A binder for this site on the winged helix-turn-helix domain-containing protein from Arcobacteraceae has to solve a mixed chemical problem. Charged, polar and nonpolar groups lie side by side across strands, helices and loops, so covering the greasy parts also means finding partners for polar groups that lose their water. All structures and binding outcomes described here were computed, and none was measured in an assay.

Target sequence: MANNQDDILTYLKNGNVISPAVAAHEFNCYCLAAVIKKLRDKGNEILAREIPGTRTKEYYMELSGE

Starting nanobody (VHH): EVQLVESGGGVVQPGGSLRLSCAASGFTISSASMYWYRQAAGIERELIASIPYQGGTVYVDSVKGRFTISRDNSENTMYLQMNSLRAEDTGLYYCAAFGRQRRTGGMQTYWGQGTLVTVSS

A model of the two together, with the target as the first chain:
Amino acid sequence: MANNQDDILTYLKNGNVISPAVAAHEFNCYCLAAVIKKLRDKGNEILAREIPGTRTKEYYMELSGE
Amino acid sequence: EVQLVESGGGVVQPGGSLRLSCAASGFTISSASMYWYRQAAGIERELIASIPYQGGTVYVDSVKGRFTISRDNSENTMYLQMNSLRAEDTGLYYCAAFGRQRRTGGMQTYWGQGTLVTVSS
Repeated sequence: MANNQDDILTYLKNGNVISPAVAAHEFNCYCLAAVIKKLRDKGNEILAREIPGTRTKEYYMELSGE
Repeated sequence: EVQLVESGGGVVQPGGSLRLSCAASGFTISSASMYWYRQAAGIERELIASIPYQGGTVYVDSVKGRFTISRDNSENTMYLQMNSLRAEDTGLYYCAAFGRQRRTGGMQTYWGQGTLVTVSS
């Protein structure tokens, strides 16, 4: 269907935060960590944090304040 | 400068309902992940619901079907509708956000001060 690598990158570049739940629900992506690794290998600076009180990671990009 | 202010807590009988509000200032909730946590006495704070910027809401099993998270971007406010309340739901309810600071573009976690919900028979 859609190229979820490109769709996820666009979502992140728009300043959004993606979690495994969002990736599955919005992008039919069930291996978010693998997609993030591929995006990072292409030179994208994608950060991660654990949602407080959980083991679940969320991914995001720092954007210039504008 | 960034504030999350919860309201709507109170005392309610089992089976009752409450609606909690989380009013945000200093950032725009429409571009943030928003969360509700609760803390019962003697227990660590637990995540109970989340609403991402876009996509479906997520709930822990103990509240699924009874609680509904939502947001009103025009009022910059998140809500938690709590139905079929039980004694086990008693606790301090916090909203949290992982959002972008408008001035710097940096991502930060923000916490409210909490609103108390007491479910007693």

Residues are numbered sequentially along each chain, without an antibody numbering scheme. Each variant was built on the best design so far, called the reference, and compared with it.

The first mutation, G106K, replaced a glycine in the binder's CDR3 that only grazed target Glu62. Predicted affinity went up, and the variant became the reference. Lys106 lay against Glu62, probably supplying contact surface that glycine lacked. The opposite charges may also have helped, although no salt bridge appeared.

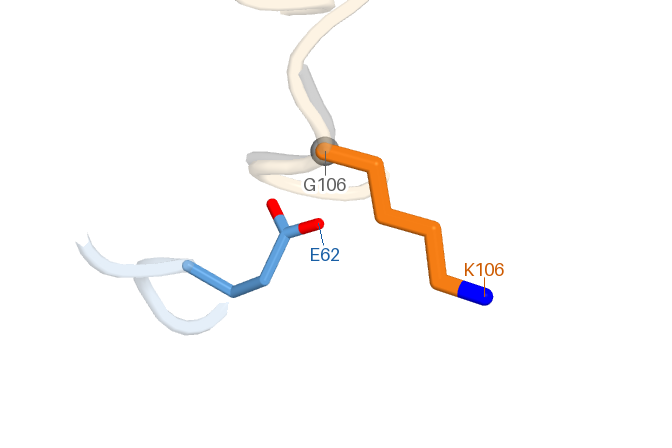
G106K beside target Glu62, with the old residue in gray, the new side chain in orange and the target in blue. Throughout, dashed lines are the polar contacts of just the one model drawn; some don't hold up in repeat predictions, and the text doesn't count them.

F98I changed a CDR3 phenylalanine that rested against target Val17, Arg49 and Tyr60. The change badly hurt predicted binding and was dropped. The variant could not be placed on the target with confidence, so its contacts were unknown. Isoleucine is hydrophobic too, but its branched shape probably could not stand in for a flat ring.

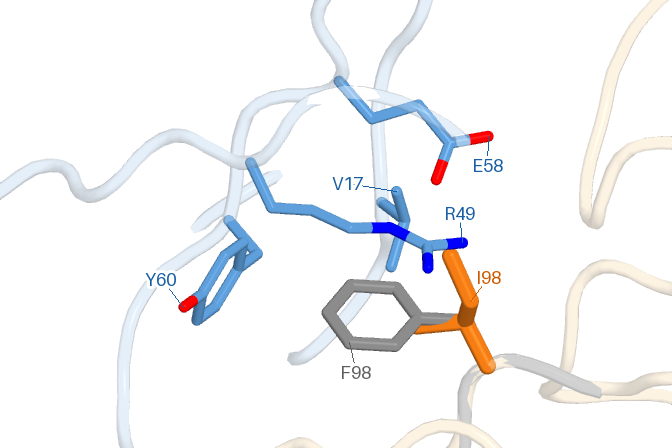
F98I laid onto the reference pose, with target Val17, Arg49, Glu58 and Tyr60.

In CDR1, Y35N replaced a tyrosine that hydrogen-bonded to target Arg49 and Glu58 and touched Ile51. The modelled grip loosened greatly, and Tyr35 stayed. No reliable pose emerged. Asparagine can form hydrogen bonds, but it was probably too short to reach the same partners or fill the space left by the ring.

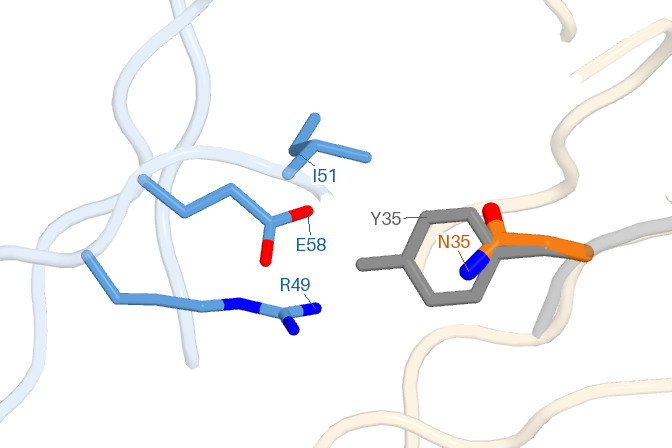
Y35N laid onto the reference pose, with target Arg49, Ile51 and Glu58.

Q54D altered a CDR2 glutamine that, in this reference, leaned on target Glu26. It pushed predicted binding neither up nor down to any real extent and was not kept. Asp54 had no lasting contact with the target, which suggested that the touch on Glu26 had been worth little.

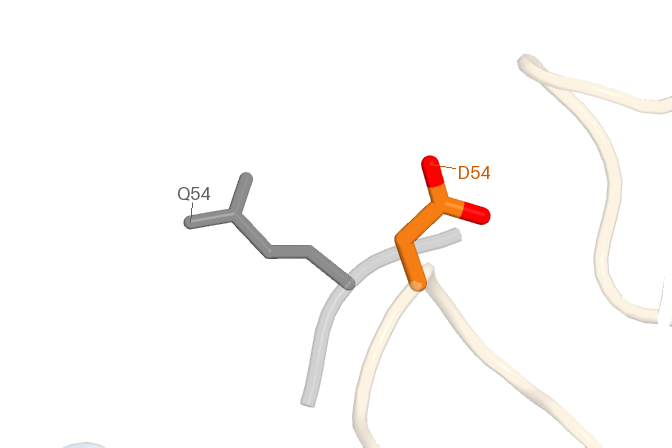
Q54D with the reference binder laid onto the variant's pose and no target residue near enough to draw.

F98Y added a hydroxyl to the binder ring that sat against target Val17, Arg49 and Tyr60. Binding was expected to fall steeply, and the reference stood. There was no trustworthy pose to inspect. The extra oxygen may have crowded a snug site or been buried without a partner, a reminder that a conservative substitution can be costly.

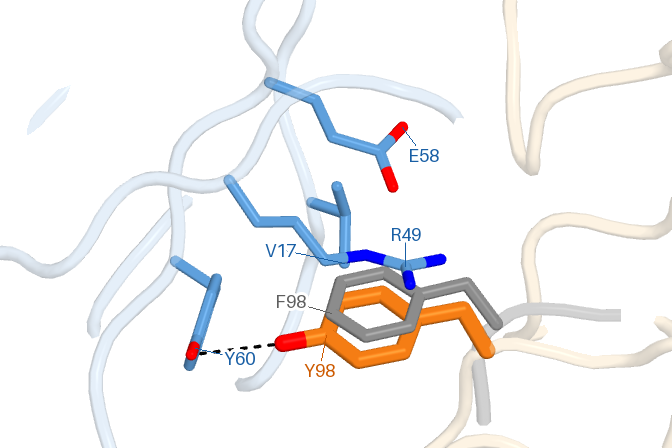
F98Y among target Val17, Arg49, Glu58 and Tyr60.

R100V removed a CDR3 arginine that hydrogen-bonded to the backbone of target Gly15 and Met61 and lay against Leu63. With valine in place, the binder was predicted to hold the target more loosely, so Arg100 was retained. The variant's placement was uncertain. Valine has neither the reach nor the side-chain donors to engage those backbone carbonyls, which plausibly explained the loss.

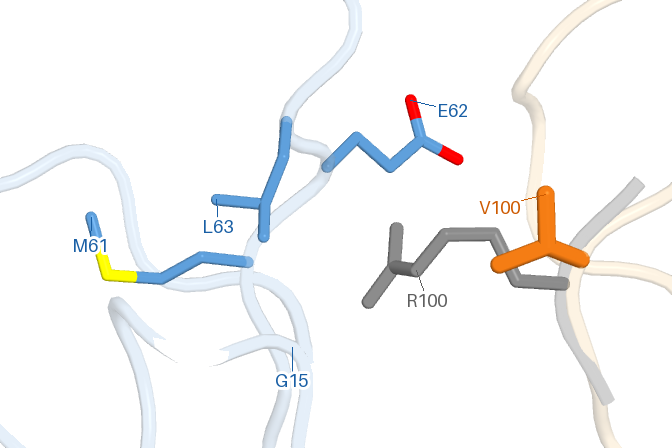
R100V with target Gly15, Met61, Glu62 and Leu63.

F98V put a small, branched side chain where the binder's phenylalanine met target Val17, Arg49 and Tyr60. Predicted affinity went sharply down, and the variant was set aside. No dependable complex was obtained, but valine was probably too small to span the surface that the ring had covered.

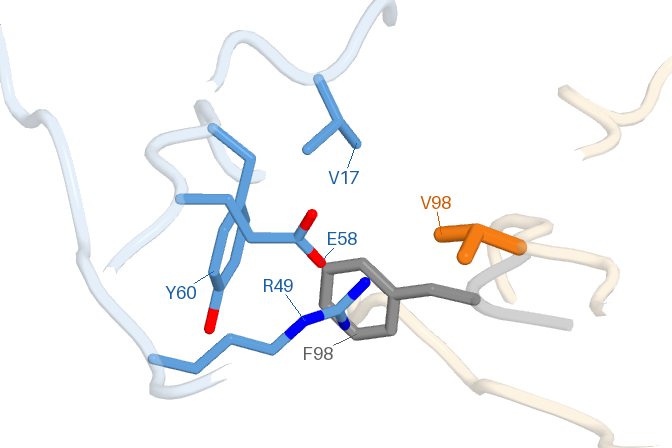
F98V with target Val17, Arg49, Glu58 and Tyr60.

P52N/Y53P/R103S changed three binder residues together. Pro52 had touched target Val22, Tyr53 had rested on target Tyr11 and Asn16, and Arg103 had only brushed target Gly65 and Glu66. The combination was about neutral for predicted binding and was not carried forward.

Asn52 and Ser103 kept their predecessors' contacts, while Pro53 made no steady one. Hydrogen bonds appeared from binder Ser33 to target Glu58 and from binder Gln54 to target Tyr11. Gains may have offset losses, but the individual effects could not be separated.

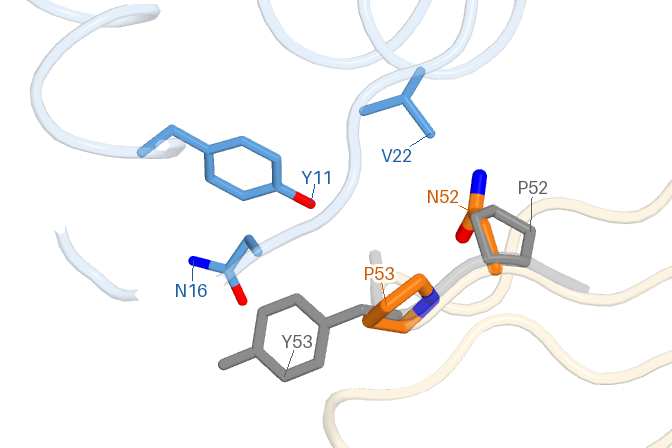
Y53P and P52N with target Tyr11, Asn16 and Val22.

G56I gave a side chain to a CDR2 glycine that scarcely reached target His25. The modelled grip tightened, and the variant became the reference, now carrying G56I/G106K. Ile56 nestled against Val22, His25 and Glu26 on a target helix, while binder Tyr53 traded its contact with target Asn16 for one with Glu26. Covering more of the helix was the likely benefit, since even polar residues offer carbon surface to pack against.

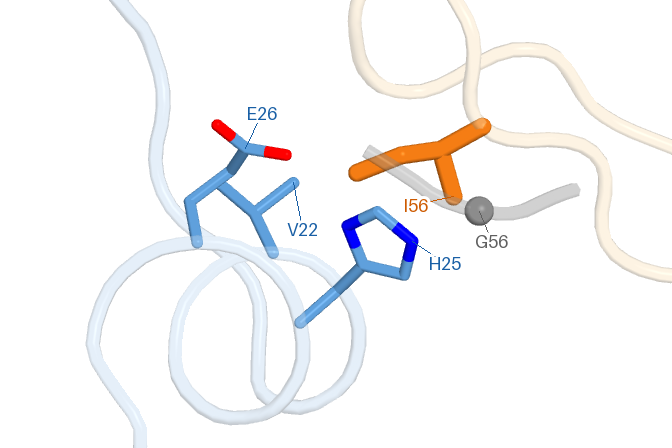
G56I with target Val22, His25 and Glu26.

Y53R/I56R/K106R placed arginine at three binder positions. Tyr53 had contacted target Tyr11, Val22 and Glu26, Ile56 had covered target Val22, His25 and Glu26, and Lys106 had lain against target Glu62. Together the mutations pushed predicted binding upward, and all three entered the reference.

Arg53 hydrogen-bonded to the target's Asn14 backbone and to Asn16, against which it also packed. Arg56 lay on target His25, bonded to its backbone, and engaged Glu26 through a salt bridge and a hydrogen bond from its own backbone. Arg106 stayed on target Glu62. Binder Gln54 gained hydrogen bonds to target Tyr11 and Asn16, although binder Tyr35, Arg100 and Gly105 gave up some contact. The richer polar network around CDR2 may have driven the gain, but this variant alone could credit no single mutation.

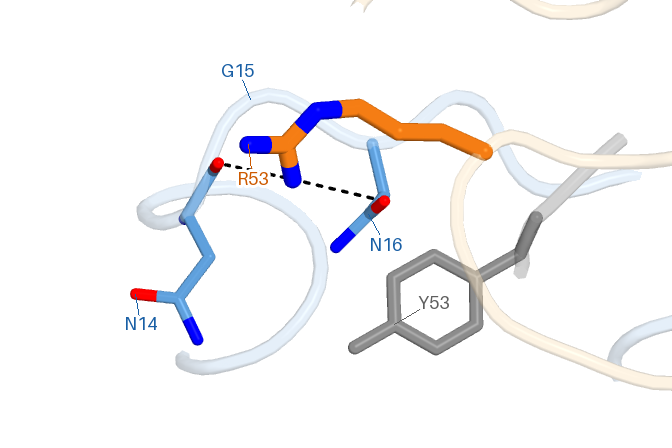
Y53R with target Asn14, Gly15 and Asn16, the earlier binder laid onto the variant's pose.

Q54G stripped the side chain from binder Gln54, which now packed against and hydrogen-bonded to target Asn16 while its backbone bonded to target Tyr11. The model expected binding to fall a long way, and Gln54 stayed. Gly54 made only glancing contact with Tyr11, and binder Arg53 stopped packing against Asn16. Glycine probably both removed contacts and made the loop floppier. The neutral Q54D result had come before this network formed, so a position's tolerance may depend on its neighbours.

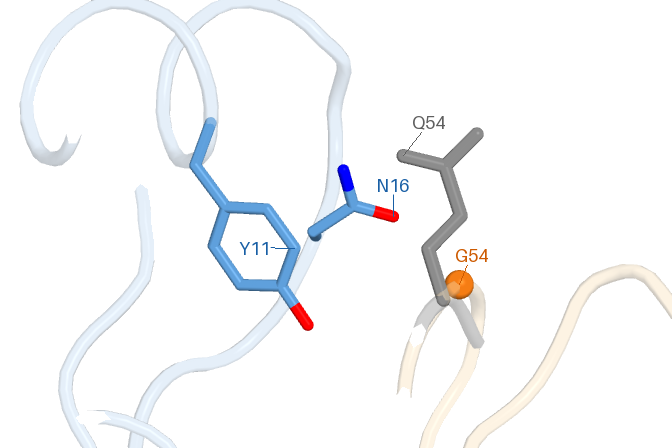
Q54G with target Tyr11 and Asn16.

R53H exchanged the binder arginine that bonded to the target's Asn14 backbone and both touched and bonded to Asn16. With histidine there, the binder was predicted to attach more loosely, and the reference was unchanged. His53 kept the Asn16 contacts but lost the Asn14 bond, and binder Gln54 lost its own bond to Asn16. The shorter side chain apparently sustained only part of the network.

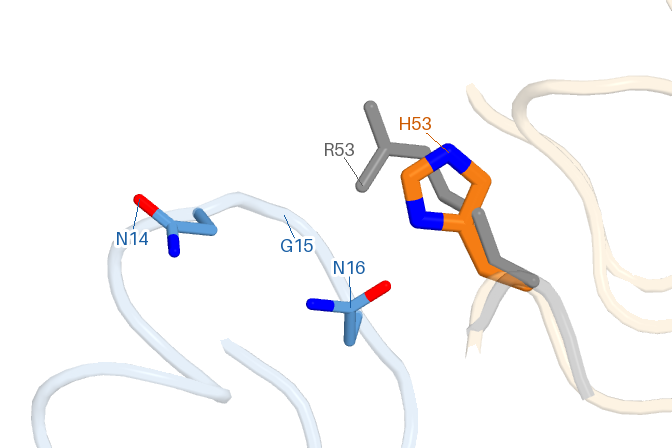
R53H with target Asn14, Gly15 and Asn16.

M107R replaced a CDR3 methionine whose side chain lay on target Tyr60 and whose backbone hydrogen-bonded to target Glu62. Predicted affinity dropped heavily, so Met107 was kept. No pose was reliable enough to read. A charged group probably suited this spot poorly, where a flexible, nonpolar side chain had moulded itself to an aromatic ring.

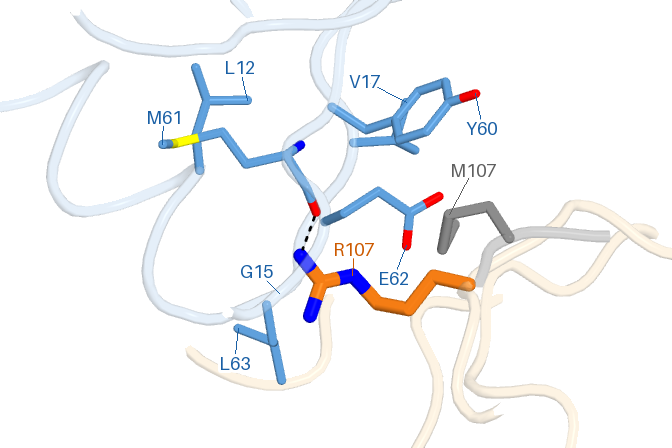
M107R with nearby target residues, including Val17, Tyr60, Met61 and Glu62.

R56I returned isoleucine to binder position 56, where arginine had held target His25 by packing and a hydrogen bond, and Glu26 by a salt bridge and a backbone bond. The change helped predicted binding, giving a reference that carried Y53R/G56I/G106R relative to the start.

Ile56 kept the His25 packing and the backbone bond to Glu26, but the arginine's side-chain bonds were gone. Binder Pro52 also eased off target Val22, and binder Arg100 lost its bond to target Gly15, so the contacts did not explain the gain. Perhaps arginine's bonds had not repaid the cost of ordering and dehydrating it. The result also implied that the triple arginine variant owed its advantage to Y53R, K106R or both.

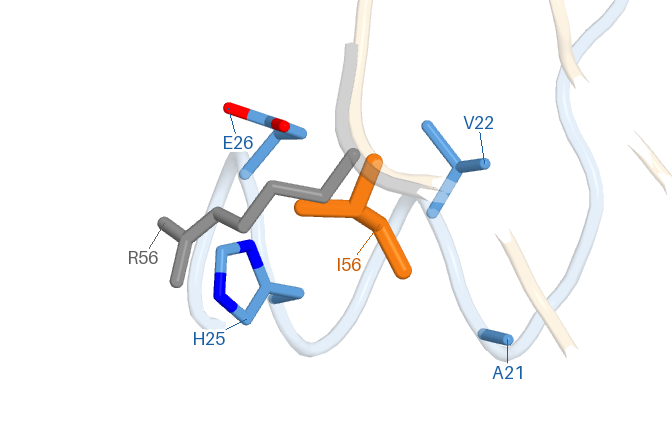
R56I with target Ala21, Val22, His25 and Glu26.

T109Q lengthened a CDR3 residue that hydrogen-bonded to target Arg49. It moved predicted binding essentially nowhere, and Thr109 remained. Gln109 also bonded to Arg49, while binder Arg53 lost its packing on target Asn16 and binder Arg102 lost a salt bridge to target Glu66. Either neutral polar side chain seemed able to serve Arg49.

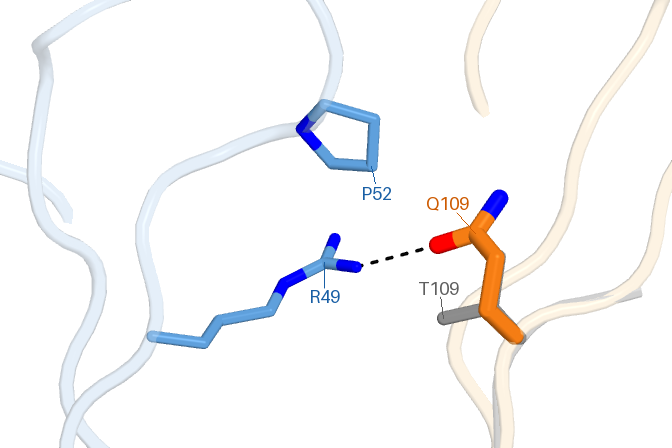
T109Q with target Arg49 and Pro52.

Y35G deleted the binder side chain that hydrogen-bonded to target Arg49 and Glu58 and, in this reference, also pressed against Glu58. The computed grip slackened severely, and the variant was discarded. It yielded no convincing pose. As with Y35N, the likely loss was a rigid ring holding a hydroxyl within reach of both charged residues.

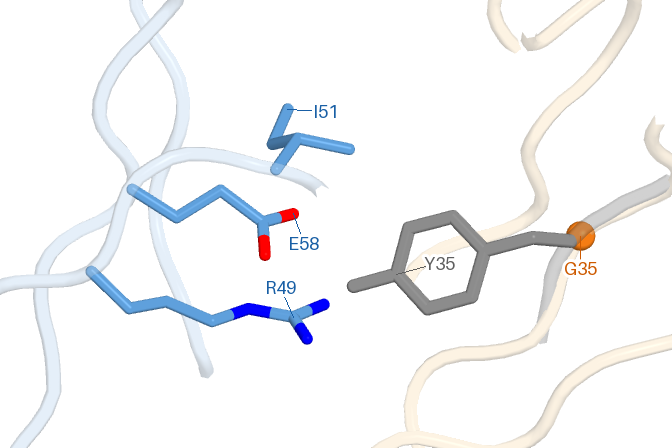
Y35G laid onto the reference pose, with target Arg49, Ile51 and Glu58.

P52F/F98L/R103W combined mutations in CDR2 and CDR3. Binder Pro52 had lightly touched target Tyr11 and Val22, Phe98 had sat on target Val17, Arg49 and Tyr60, and Arg103 had skimmed target Gly65 and Glu66. The set pushed predicted binding far downward and was not kept.

Phe52 packed against target Ser19, Ala21 and Val22, and Trp103 only grazed target Gly65. Leu98 met target Val17, Arg49 and Glu58 but no longer Tyr60. Binder Ser33, Ile56 and Arg100 gained contacts, whereas Arg53 lost its hydrogen bond to target Asn14 and Gln54 lost those to target Tyr11 and Asn16. The other results at position 98 made F98L a suspect, but the disturbed CDR2 network could also have been responsible.

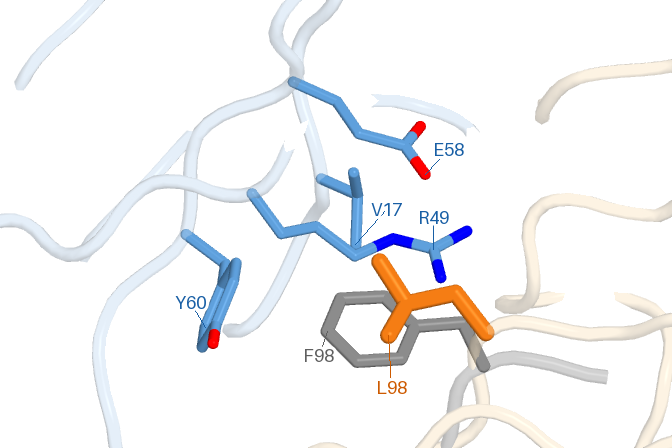
F98L with target Val17, Arg49, Glu58 and Tyr60.

F98R introduced a positive charge in place of the binder ring lying on target Val17, Arg49 and Tyr60. Binding was expected to fall drastically, and Phe98 stayed. The variant had no well-defined placement. Arginine probably lost the ring's close fit while bringing a like charge near target Arg49.

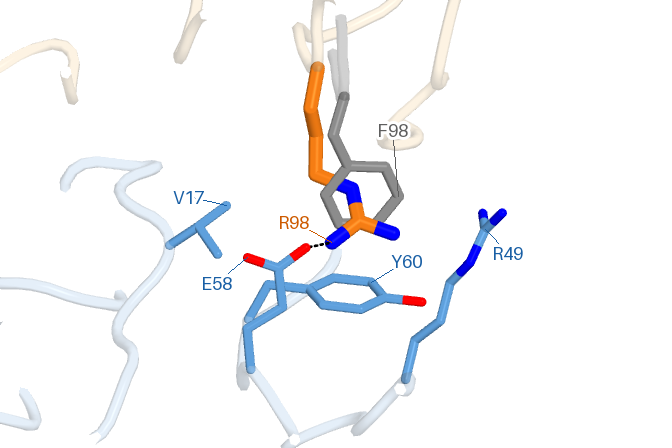
F98R with target Val17, Arg49, Glu58 and Tyr60.

The best design of the series was the reference established by R56I, which differed from the start by Y53R/G56I/G106R. It ranked far above the start in predicted binding, and its interface was modelled with confidence.

Final sequence: EVQLVESGGGVVQPGGSLRLSCAASGFTISSASMYWYRQAAGIERELIASIPRQGITVYVDSVKGRFTISRDNSENTMYLQMNSLRAEDTGLYYCAAFGRQRRTGRMQTYWGQGTLVTVSS

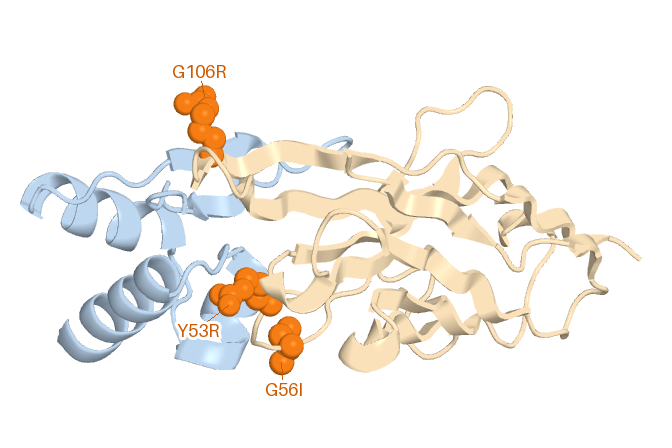
The final complex, with the target in pale blue, the binder in pale orange and the side chains that differ from the start as orange spheres.

Taken together, the predictions favored a binder that kept Phe98 against target Val17, Arg49 and Tyr60, Tyr35 bonded to target Arg49 and Glu58, and the nonpolar Met107 on target Tyr60. Every replacement tried at those positions came with a large predicted loss. Elsewhere in CDR3, they favored Arg100 reaching the target backbone at Met61 and a long, basic residue at 106 beside target Glu62, while position 109 accepted threonine or glutamine. The binder's framework also took part, with Tyr37 and Trp111 on target Pro52 and Leu47 on target Thr54, though these were never varied.

In CDR2, the predictions favored long hydrogen-bonding side chains, Arg53 and Gln54, facing target Tyr11, Asn14 and Asn16. At binder position 56 they preferred isoleucine against target His25 to either glycine or arginine. They argued against shrinking Tyr35, putting aliphatic, hydroxyl-bearing or positively charged residues at 98, placing arginine at 107, shortening Arg53 or Arg100, and using glycine at 54 once the polar network had formed. On this target, an extra salt bridge was no guarantee of better predicted binding, and shape and reach appeared to matter at least as much as charge.